Biochemist: The target is a homing endonuclease LAGLIDADG domain-containing protein from Halimedineae.

Target sequence: MIKKIPEKHGYYITGFTDGEGSFNISFRKRNDYLIGWKVTPCFNISQDEREILAWIKNILKCGTIRFRKDGVWMFEVNNQKALNQIILPFFDRFRFLSKKKKLQYQKFVNY

Starting binder: PDYSGLLSEEQQEQAYARALARARRRGARSYSALYAIMKDELLTAIAKARGRKDEVILSFDEVKLFYELLRELARRLDAEIN

Structure prediction before any mutation:
């Protein structure tokens, strides 16, 4: 799957993620747990326009897009299978150039 | 440490007050129970401060600050209950 992505699209997405993307930790309260919060690593890209996020989702074949109340669109991957089988291999092939994002990504991989 | 990126001092005290009230209502005394109550109140407060109900997304630096704050407030709660 990762091998099918053209290099120009791969490095474009990585460059875009260098500026607009983030590797974070999601705490999510479960409706069936009154005192529990599920903790998962997540990958997200925020953008004012949905179209570029829809294109990224189509290239990666994973993730969801939602509109935040503050007026920003967000592409998210917090499914563990997608993170391990798509996101990590993608950024291992199409590596970040900025020192900040490289460090953030390494922390995410080692989480 | 400066926790203002997570919650204002007022919001921290409000979350603590809610945790204390809940701990007293439940008769919670063990550290693990008090820690869980404090964690839930802190995450709920952060979610509310960020306009969310059931989700908090934190950077790795924010996660470090969150657990430092949680430990500080959970120890305070433990001392006040016990």
């Amino acid at each position: 799957m990762i091998k099918k992505i053209p290099e120009k699209h791969g490095y474009y997405i990585t460059g875009f993620t260098d500026g607009e993307g983030s590797f974070n930790i999601s705490f999510r309260k479960r409706n069936d747990y009154l005192i529990g919060w599920k903790v998962t690593p997540c990958f997200n890209i925020s953008q004012d326009e949905r179209e570029i996020l829809a294109w990224i989702k189509n290239i990666l074949k994973c993730g969801t897009i939602r509109f935040r109340k503050d007026g920003v669109w967000m592409f998210e991957v917090n499914n563990q299978k997608a993170l391990n089988q798509i996101i990590l291999p993608f950024f291992d092939r199409f590596r970040f150039l900025s020192k900040k994002k490289k460090l953030q990504y390494q922390k995410f991989v080692n989480y | 440490p400066d926790y203002s990126g997570l919650l204002s001092e007022e919001q921290q005290e409000q979350a603590y007050a809610r945790a204390l009230a809940r701990a007293r209502r439940r008769g919670a005394r063990s550290y693990s129970a008090l820690y869980a109550i404090m964690k839930d109140e802190l995450l709920t407060a952060i979610a509310k401060a960020r306009g969310r109900k059931d989700e908090v997304i934190l950077s790795f630096d924010e996660v470090k600050l969150f657990y430092e704050l949680l430990r500080e407030l959970a120890r305070r709660l433990d001392a006040e209950i016990n």

Structural biologist: Every structure here, and every gain, loss or tie, is computed rather than measured.

Biochemist: What comes of the binder replacements Arg26Phe and Phe60Pro?

Structural biologist: Predicted binding hardly changes, so the starting design remains the running best. Position 26, in helix 1, makes no lasting target contact either way. In helix 3, Phe60 rests against the target's Ile25, Lys107, Phe108 and Tyr111. Proline keeps only Lys107 and Phe108, but binder Val63 reaches Tyr111, perhaps compensating.

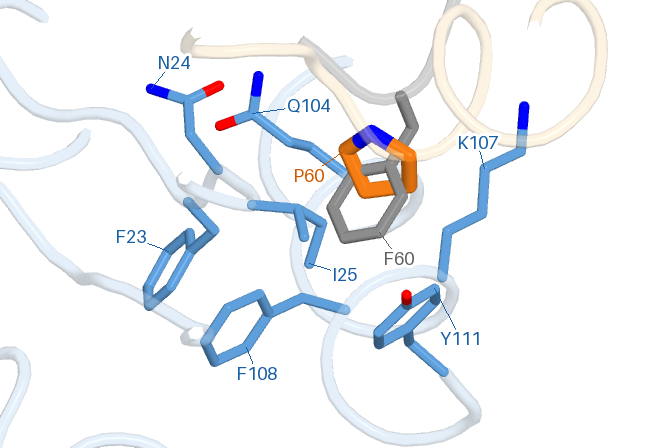
Phe60Pro near target Ile25, Lys107, Phe108 and Tyr111, with the old side chain gray, the new one orange and target residues blue. Dashes in these pictures mark polar contacts in a single prediction; the description keeps to bonds found in a majority of the models.

Biochemist: And Lys39Phe, in helix 2?

Structural biologist: The calculation is indifferent. The lysine has no stable partner, whereas the ring joins the target's hydrophobic Phe27, Ile35 and Trp37. Binder Tyr67 loses Phe27, however, possibly offsetting that.

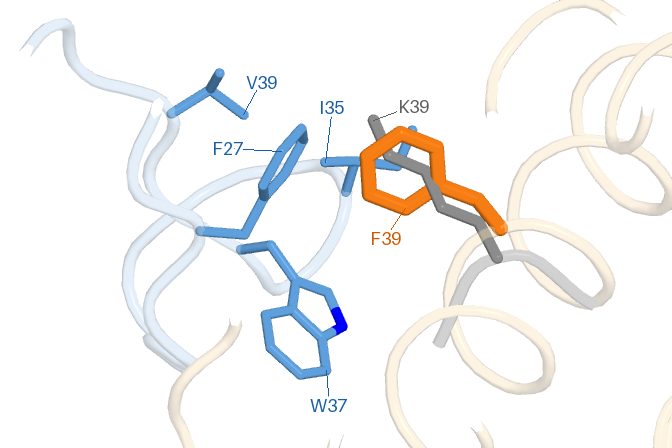
Lys39Phe with target Phe27, Ile35 and Trp37.

Biochemist: What about Glu55Phe with Ile57Asn, in the binder's strand?

Structural biologist: The pair is about as likely to bind, by the model. Position 55 trades a salt bridge with target Arg66, and a like charge near Glu76, for contact with Arg28. Asn57 stays against target Asn24 and adds a hydrogen bond to Ser26, suiting those polar neighbors.

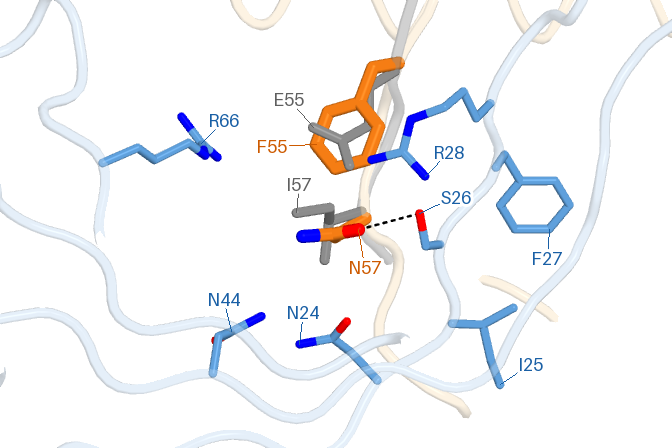
Glu55Phe and Ile57Asn with target Asn24, Ser26, Arg28 and Arg66.

Biochemist: Leu58Met, along the same strand?

Structural biologist: It is an equivalent predicted binder. Methionine, similarly hydrophobic, preserves both the backbone hydrogen bond to target Ile25 and the contact with Phe27.

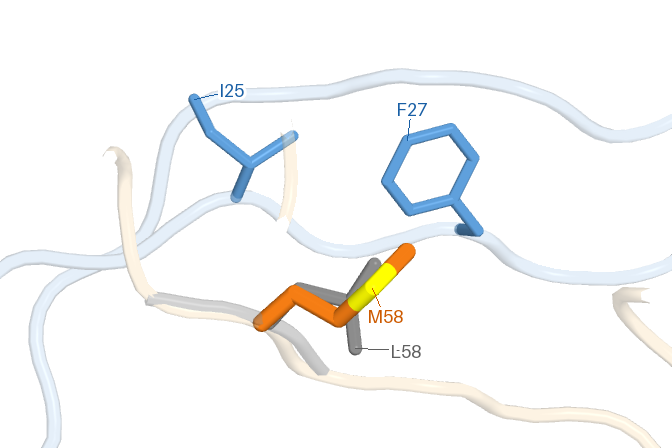
Leu58Met with target Ile25 and Phe27.

Biochemist: How does Tyr67His fare, in helix 3?

Structural biologist: The calculation rates it about the same. Tyrosine leans on target Phe27 and the smaller histidine does not, so that contact seems dispensable.

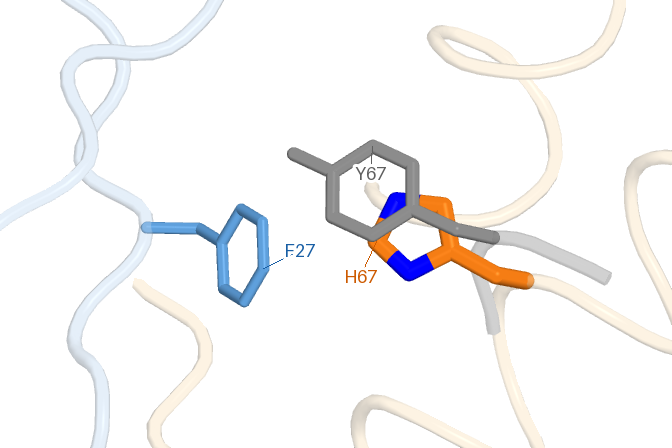
Tyr67His with target Phe27.

Biochemist: The next step is Leu43Gly, in helix 2.

Structural biologist: That is a much poorer predicted binder. Leucine nestles against target Phe27 and Trp37, while glycine only grazes Trp37, and binder Asp40 loses its hydrogen bond to that tryptophan. Removing the side chain probably leaves a hollow and may loosen the helix.

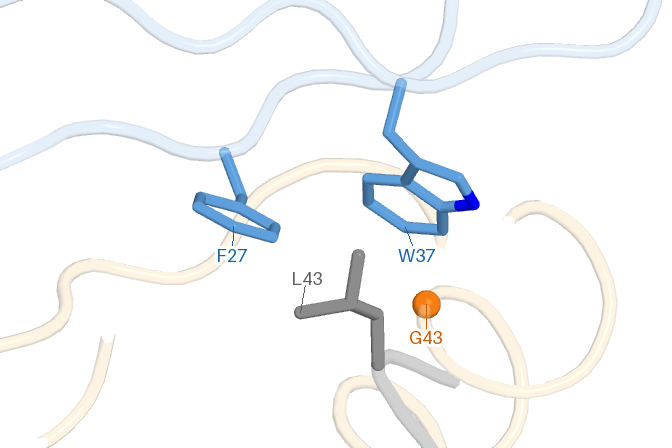
Leu43Gly with target Phe27 and Trp37.

Biochemist: What if Phe60Pro is paired with Ala49Asn?

Structural biologist: Predicted binding stays level. Position 49, in helix 2, has no regular target partner before or after. Proline again gives up target Ile25 and Tyr111, with binder Val63 picking up the latter.

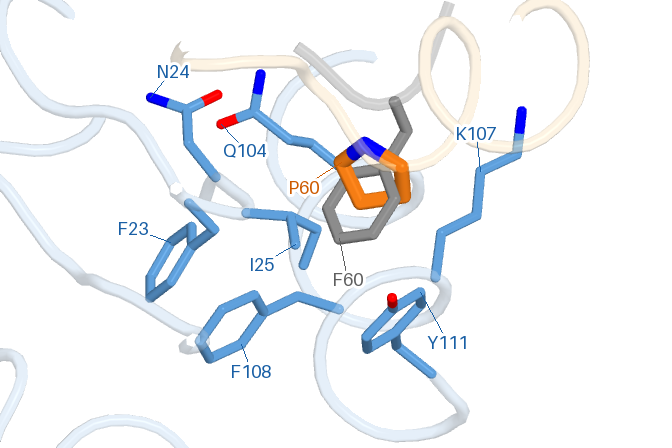
Phe60Pro with target Ile25, Lys107, Phe108 and Tyr111.

Biochemist: And Leu58Gln with Val63Arg?

Structural biologist: They are strongly disfavored by the calculation, which cannot place the binder reliably. Leu58 and helix 3's Val63 both cover target Phe27, and Val63 also meets Ile25. Polar or charged groups plausibly suit that greasy surface badly, but neither replacement can be singled out.

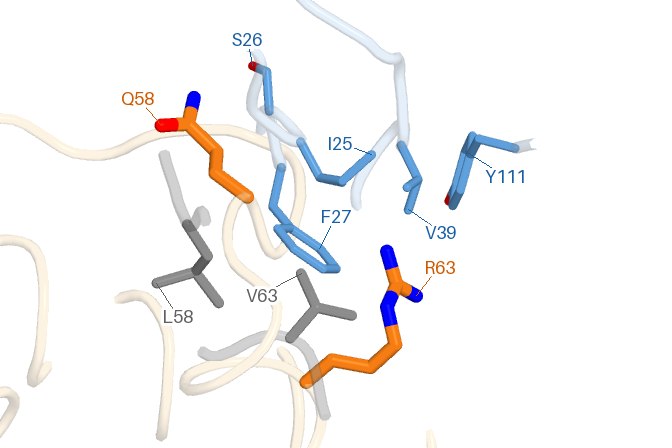
Leu58Gln and Val63Arg, laid onto the earlier design's pose, with target Ile25 and Phe27.

Biochemist: How about Leu43Asn with Phe60Lys?

Structural biologist: This is far less likely to bind, by the model, and no trustworthy arrangement emerges. Both hydrophobic positions turn polar, one beside target Phe27 and Trp37, the other beside Ile25 and Phe108, where lysine would also approach the target's positive Lys107. Either could be responsible.

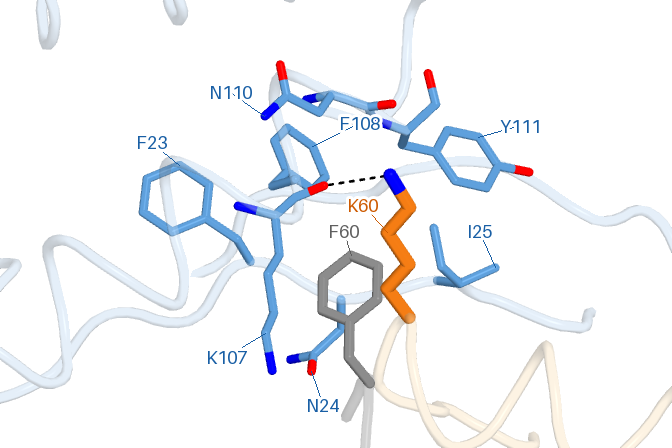
Phe60Lys with target Ile25, Lys107, Phe108 and Tyr111.

Biochemist: What does Leu58Ala do?

Structural biologist: It makes little predicted difference. Alanine loses target Phe27 but keeps the backbone bond to Ile25, and binder Val56 now touches Phe27. Bulk appears optional at 58.

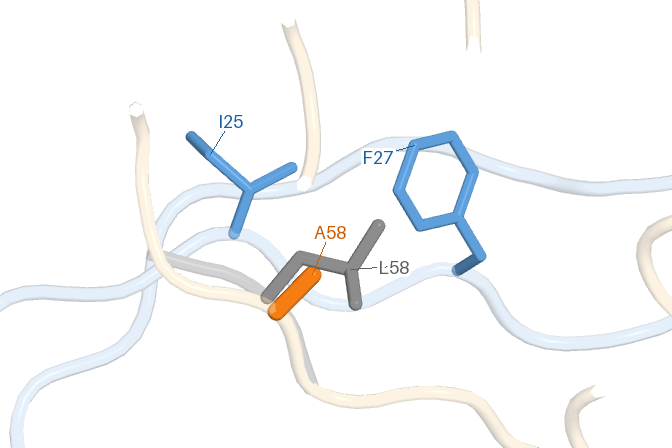
Leu58Ala with target Ile25 and Phe27.

Biochemist: And Thr44Trp, in helix 2?

Structural biologist: The calculation calls it even. Threonine only brushes target Lys29 and Trp37, while tryptophan lies against both. Binder Asp54 stops resting on Lys29, so one contact may simply displace another.

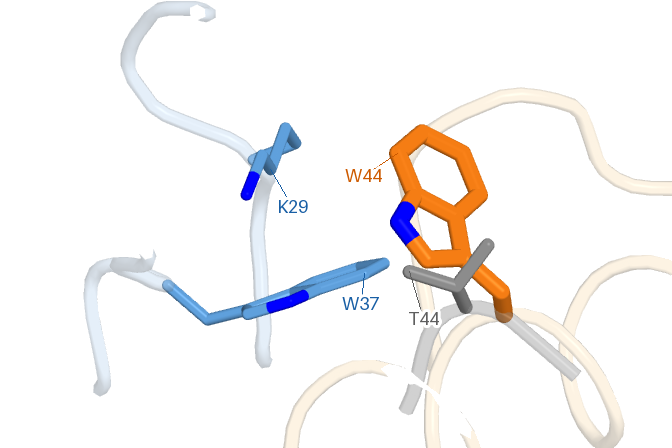
Thr44Trp with target Lys29 and Trp37.

Biochemist: What happens with Phe60Ile?

Structural biologist: It is a better predicted binder and becomes the running best. Isoleucine retains target Ile25, Lys107, Phe108 and Tyr111, adding Gln104 and a backbone hydrogen bond to Phe23. Binder Val63 also gains Tyr111. A compact, branched side chain may let the backbone settle closer while still reaching what proline misses.

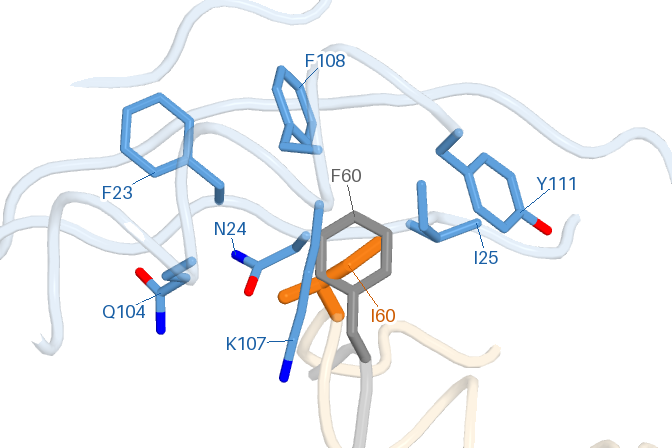
Phe60Ile with target Phe23, Ile25, Gln104, Lys107, Phe108 and Tyr111.

Biochemist: With Ile60 in place, what of Leu58Asn?

Structural biologist: By the model, it is much less likely to bind, and its position on the target becomes uncertain. Leucine offers a backbone bond to target Ile25 and cover for Phe27. Since methionine and alanine are tolerated in the starting design, the likely trouble is polarity rather than size, though asparagine may also weaken the strand.

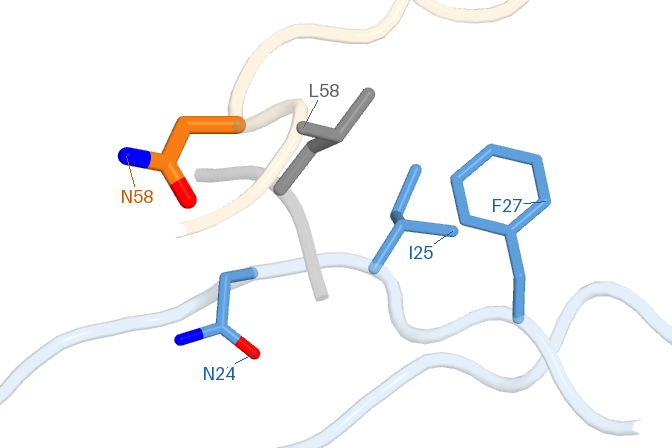
Leu58Asn with target Asn24, Ile25 and Phe27.

Biochemist: And Lys39Phe on this background?

Structural biologist: Predicted binding is essentially unchanged. Unlike lysine, the ring meets target Phe27, Ile35 and Trp37, but binder Tyr67 again leaves Phe27, and Ile60 loses target Gln104.

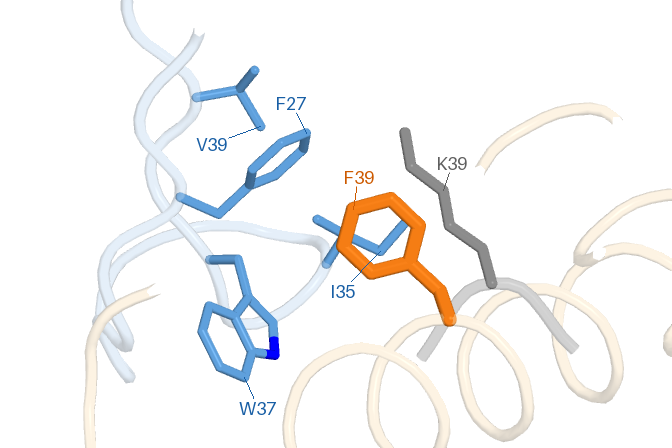
Lys39Phe with target Phe27, Ile35 and Trp37.

Biochemist: How does Val63Ala compare?

Structural biologist: It ties with the running best in the calculation. Alanine keeps target Ile25 and Tyr111 but falls short of Phe27, which binder Val56 picks up. A small nonpolar side chain seems sufficient.

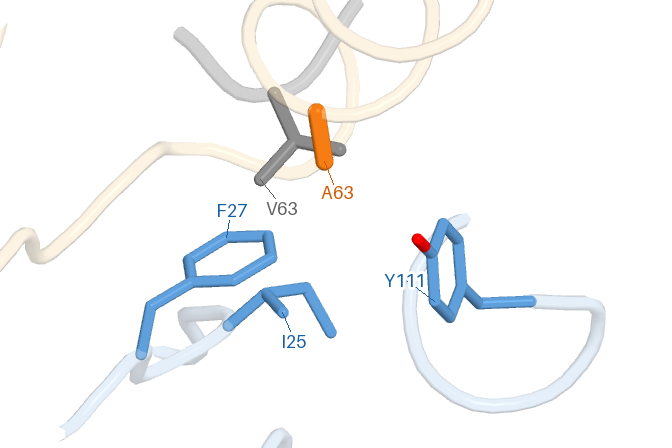
Val63Ala with target Ile25, Phe27 and Tyr111.

Biochemist: What about Lys39Phe together with Arg52Asp?

Structural biologist: The pair is favored by the calculation and becomes the running best. Phe39 again engages target Phe27, Ile35 and Trp37, and binder Tyr35 touches Ile35. Loop position 52 has no persistent target contact as either residue, but binder Glu55 regains its salt bridge with target Arg66, along with its proximity to Glu76. As Lys39Phe alone is neutral, Asp52 appears to matter in this combination, perhaps by making the loop more negative near Arg66. Its own contacts offer no explanation.

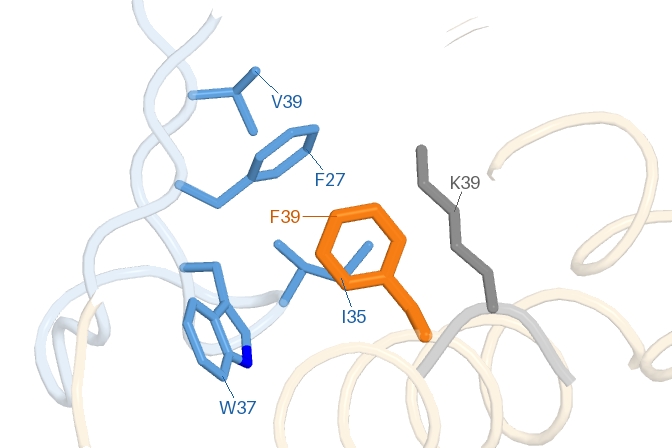
Lys39Phe with target Phe27, Ile35 and Trp37.

Biochemist: Carrying Phe39, Asp52 and Ile60, what does Leu43Gln do?

Structural biologist: It is a comparable predicted binder. Glutamine maintains leucine's contacts with target Phe27 and Trp37, so a polar tip can be accommodated, perhaps because the side chain is long enough to fill the space.

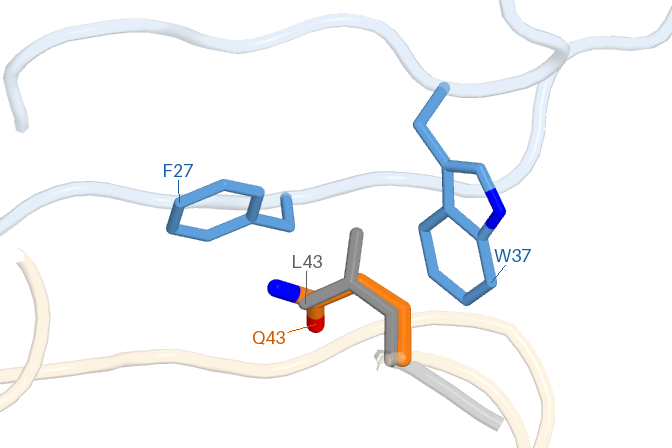
Leu43Gln with target Phe27 and Trp37.

Biochemist: And Phe39Trp with Leu43Tyr?

Structural biologist: The calculation disfavors them heavily. Trp39 keeps target Phe27 and Trp37 but loses Ile35. Tyr43 stays against Phe27 and hydrogen-bonds to its backbone, but swaps Trp37 for Lys29. The hydrogen bonds from binder Asp40 to target Trp37 and from binder Asp54 to the target's Lys29 backbone disappear. The larger rings may crowd the patch, though their effects cannot be separated.

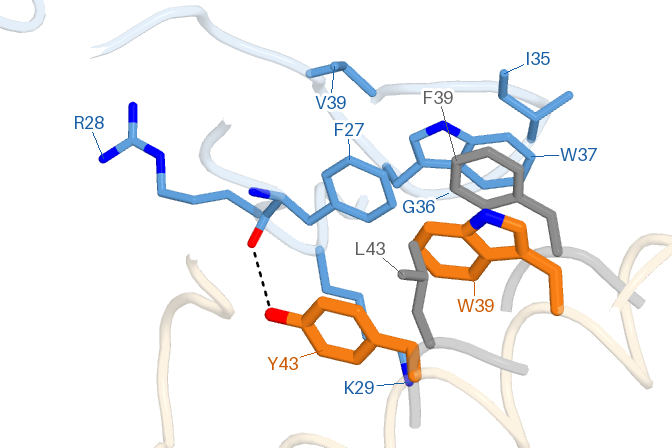
Phe39Trp and Leu43Tyr with target Phe27, Lys29, Ile35 and Trp37.

Biochemist: Which design is best overall?

Structural biologist: The one carrying Lys39Phe, Arg52Asp and Phe60Ile, a far better predicted binder than the start, with a confidently modelled interface.

Final binder: PDYSGLLSEEQQEQAYARALARARRRGARSYSALYAIMFDELLTAIAKARGDKDEVILSIDEVKLFYELLRELARRLDAEIN

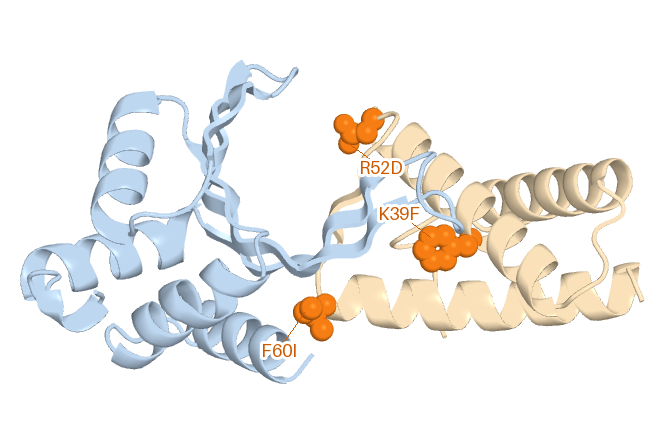
The final complex, with the target pale blue, the binder pale orange and side chains that differ from the start as orange spheres.

Biochemist: So what does this target want?

Structural biologist: The predictions favor backbone pairing of binder Asp54, Val56 and Leu58 with target Lys29, Phe27 and Ile25, surrounded by hydrophobic cover. Position 60 does best with isoleucine against target Ile25, Lys107, Phe108 and Tyr111. Position 43 suits a medium-sized leucine or glutamine against target Phe27 and Trp37, while 58 and 63 suit nonpolar residues, even alanine. Phe39 helps when paired with Asp52. Around this core, binder Asp40, Glu55 and Asp61 form salt bridges with target Lys29, Arg28 and Arg66, and Lys107, respectively, although Glu55 appears replaceable.

The predictions argue against glycine at 43 and asparagine at 58, and against the pairs Gln58 with Arg63, Asn43 with Lys60, and Trp39 with Tyr43. Extra contact alone, as with Trp44, need not improve predicted binding.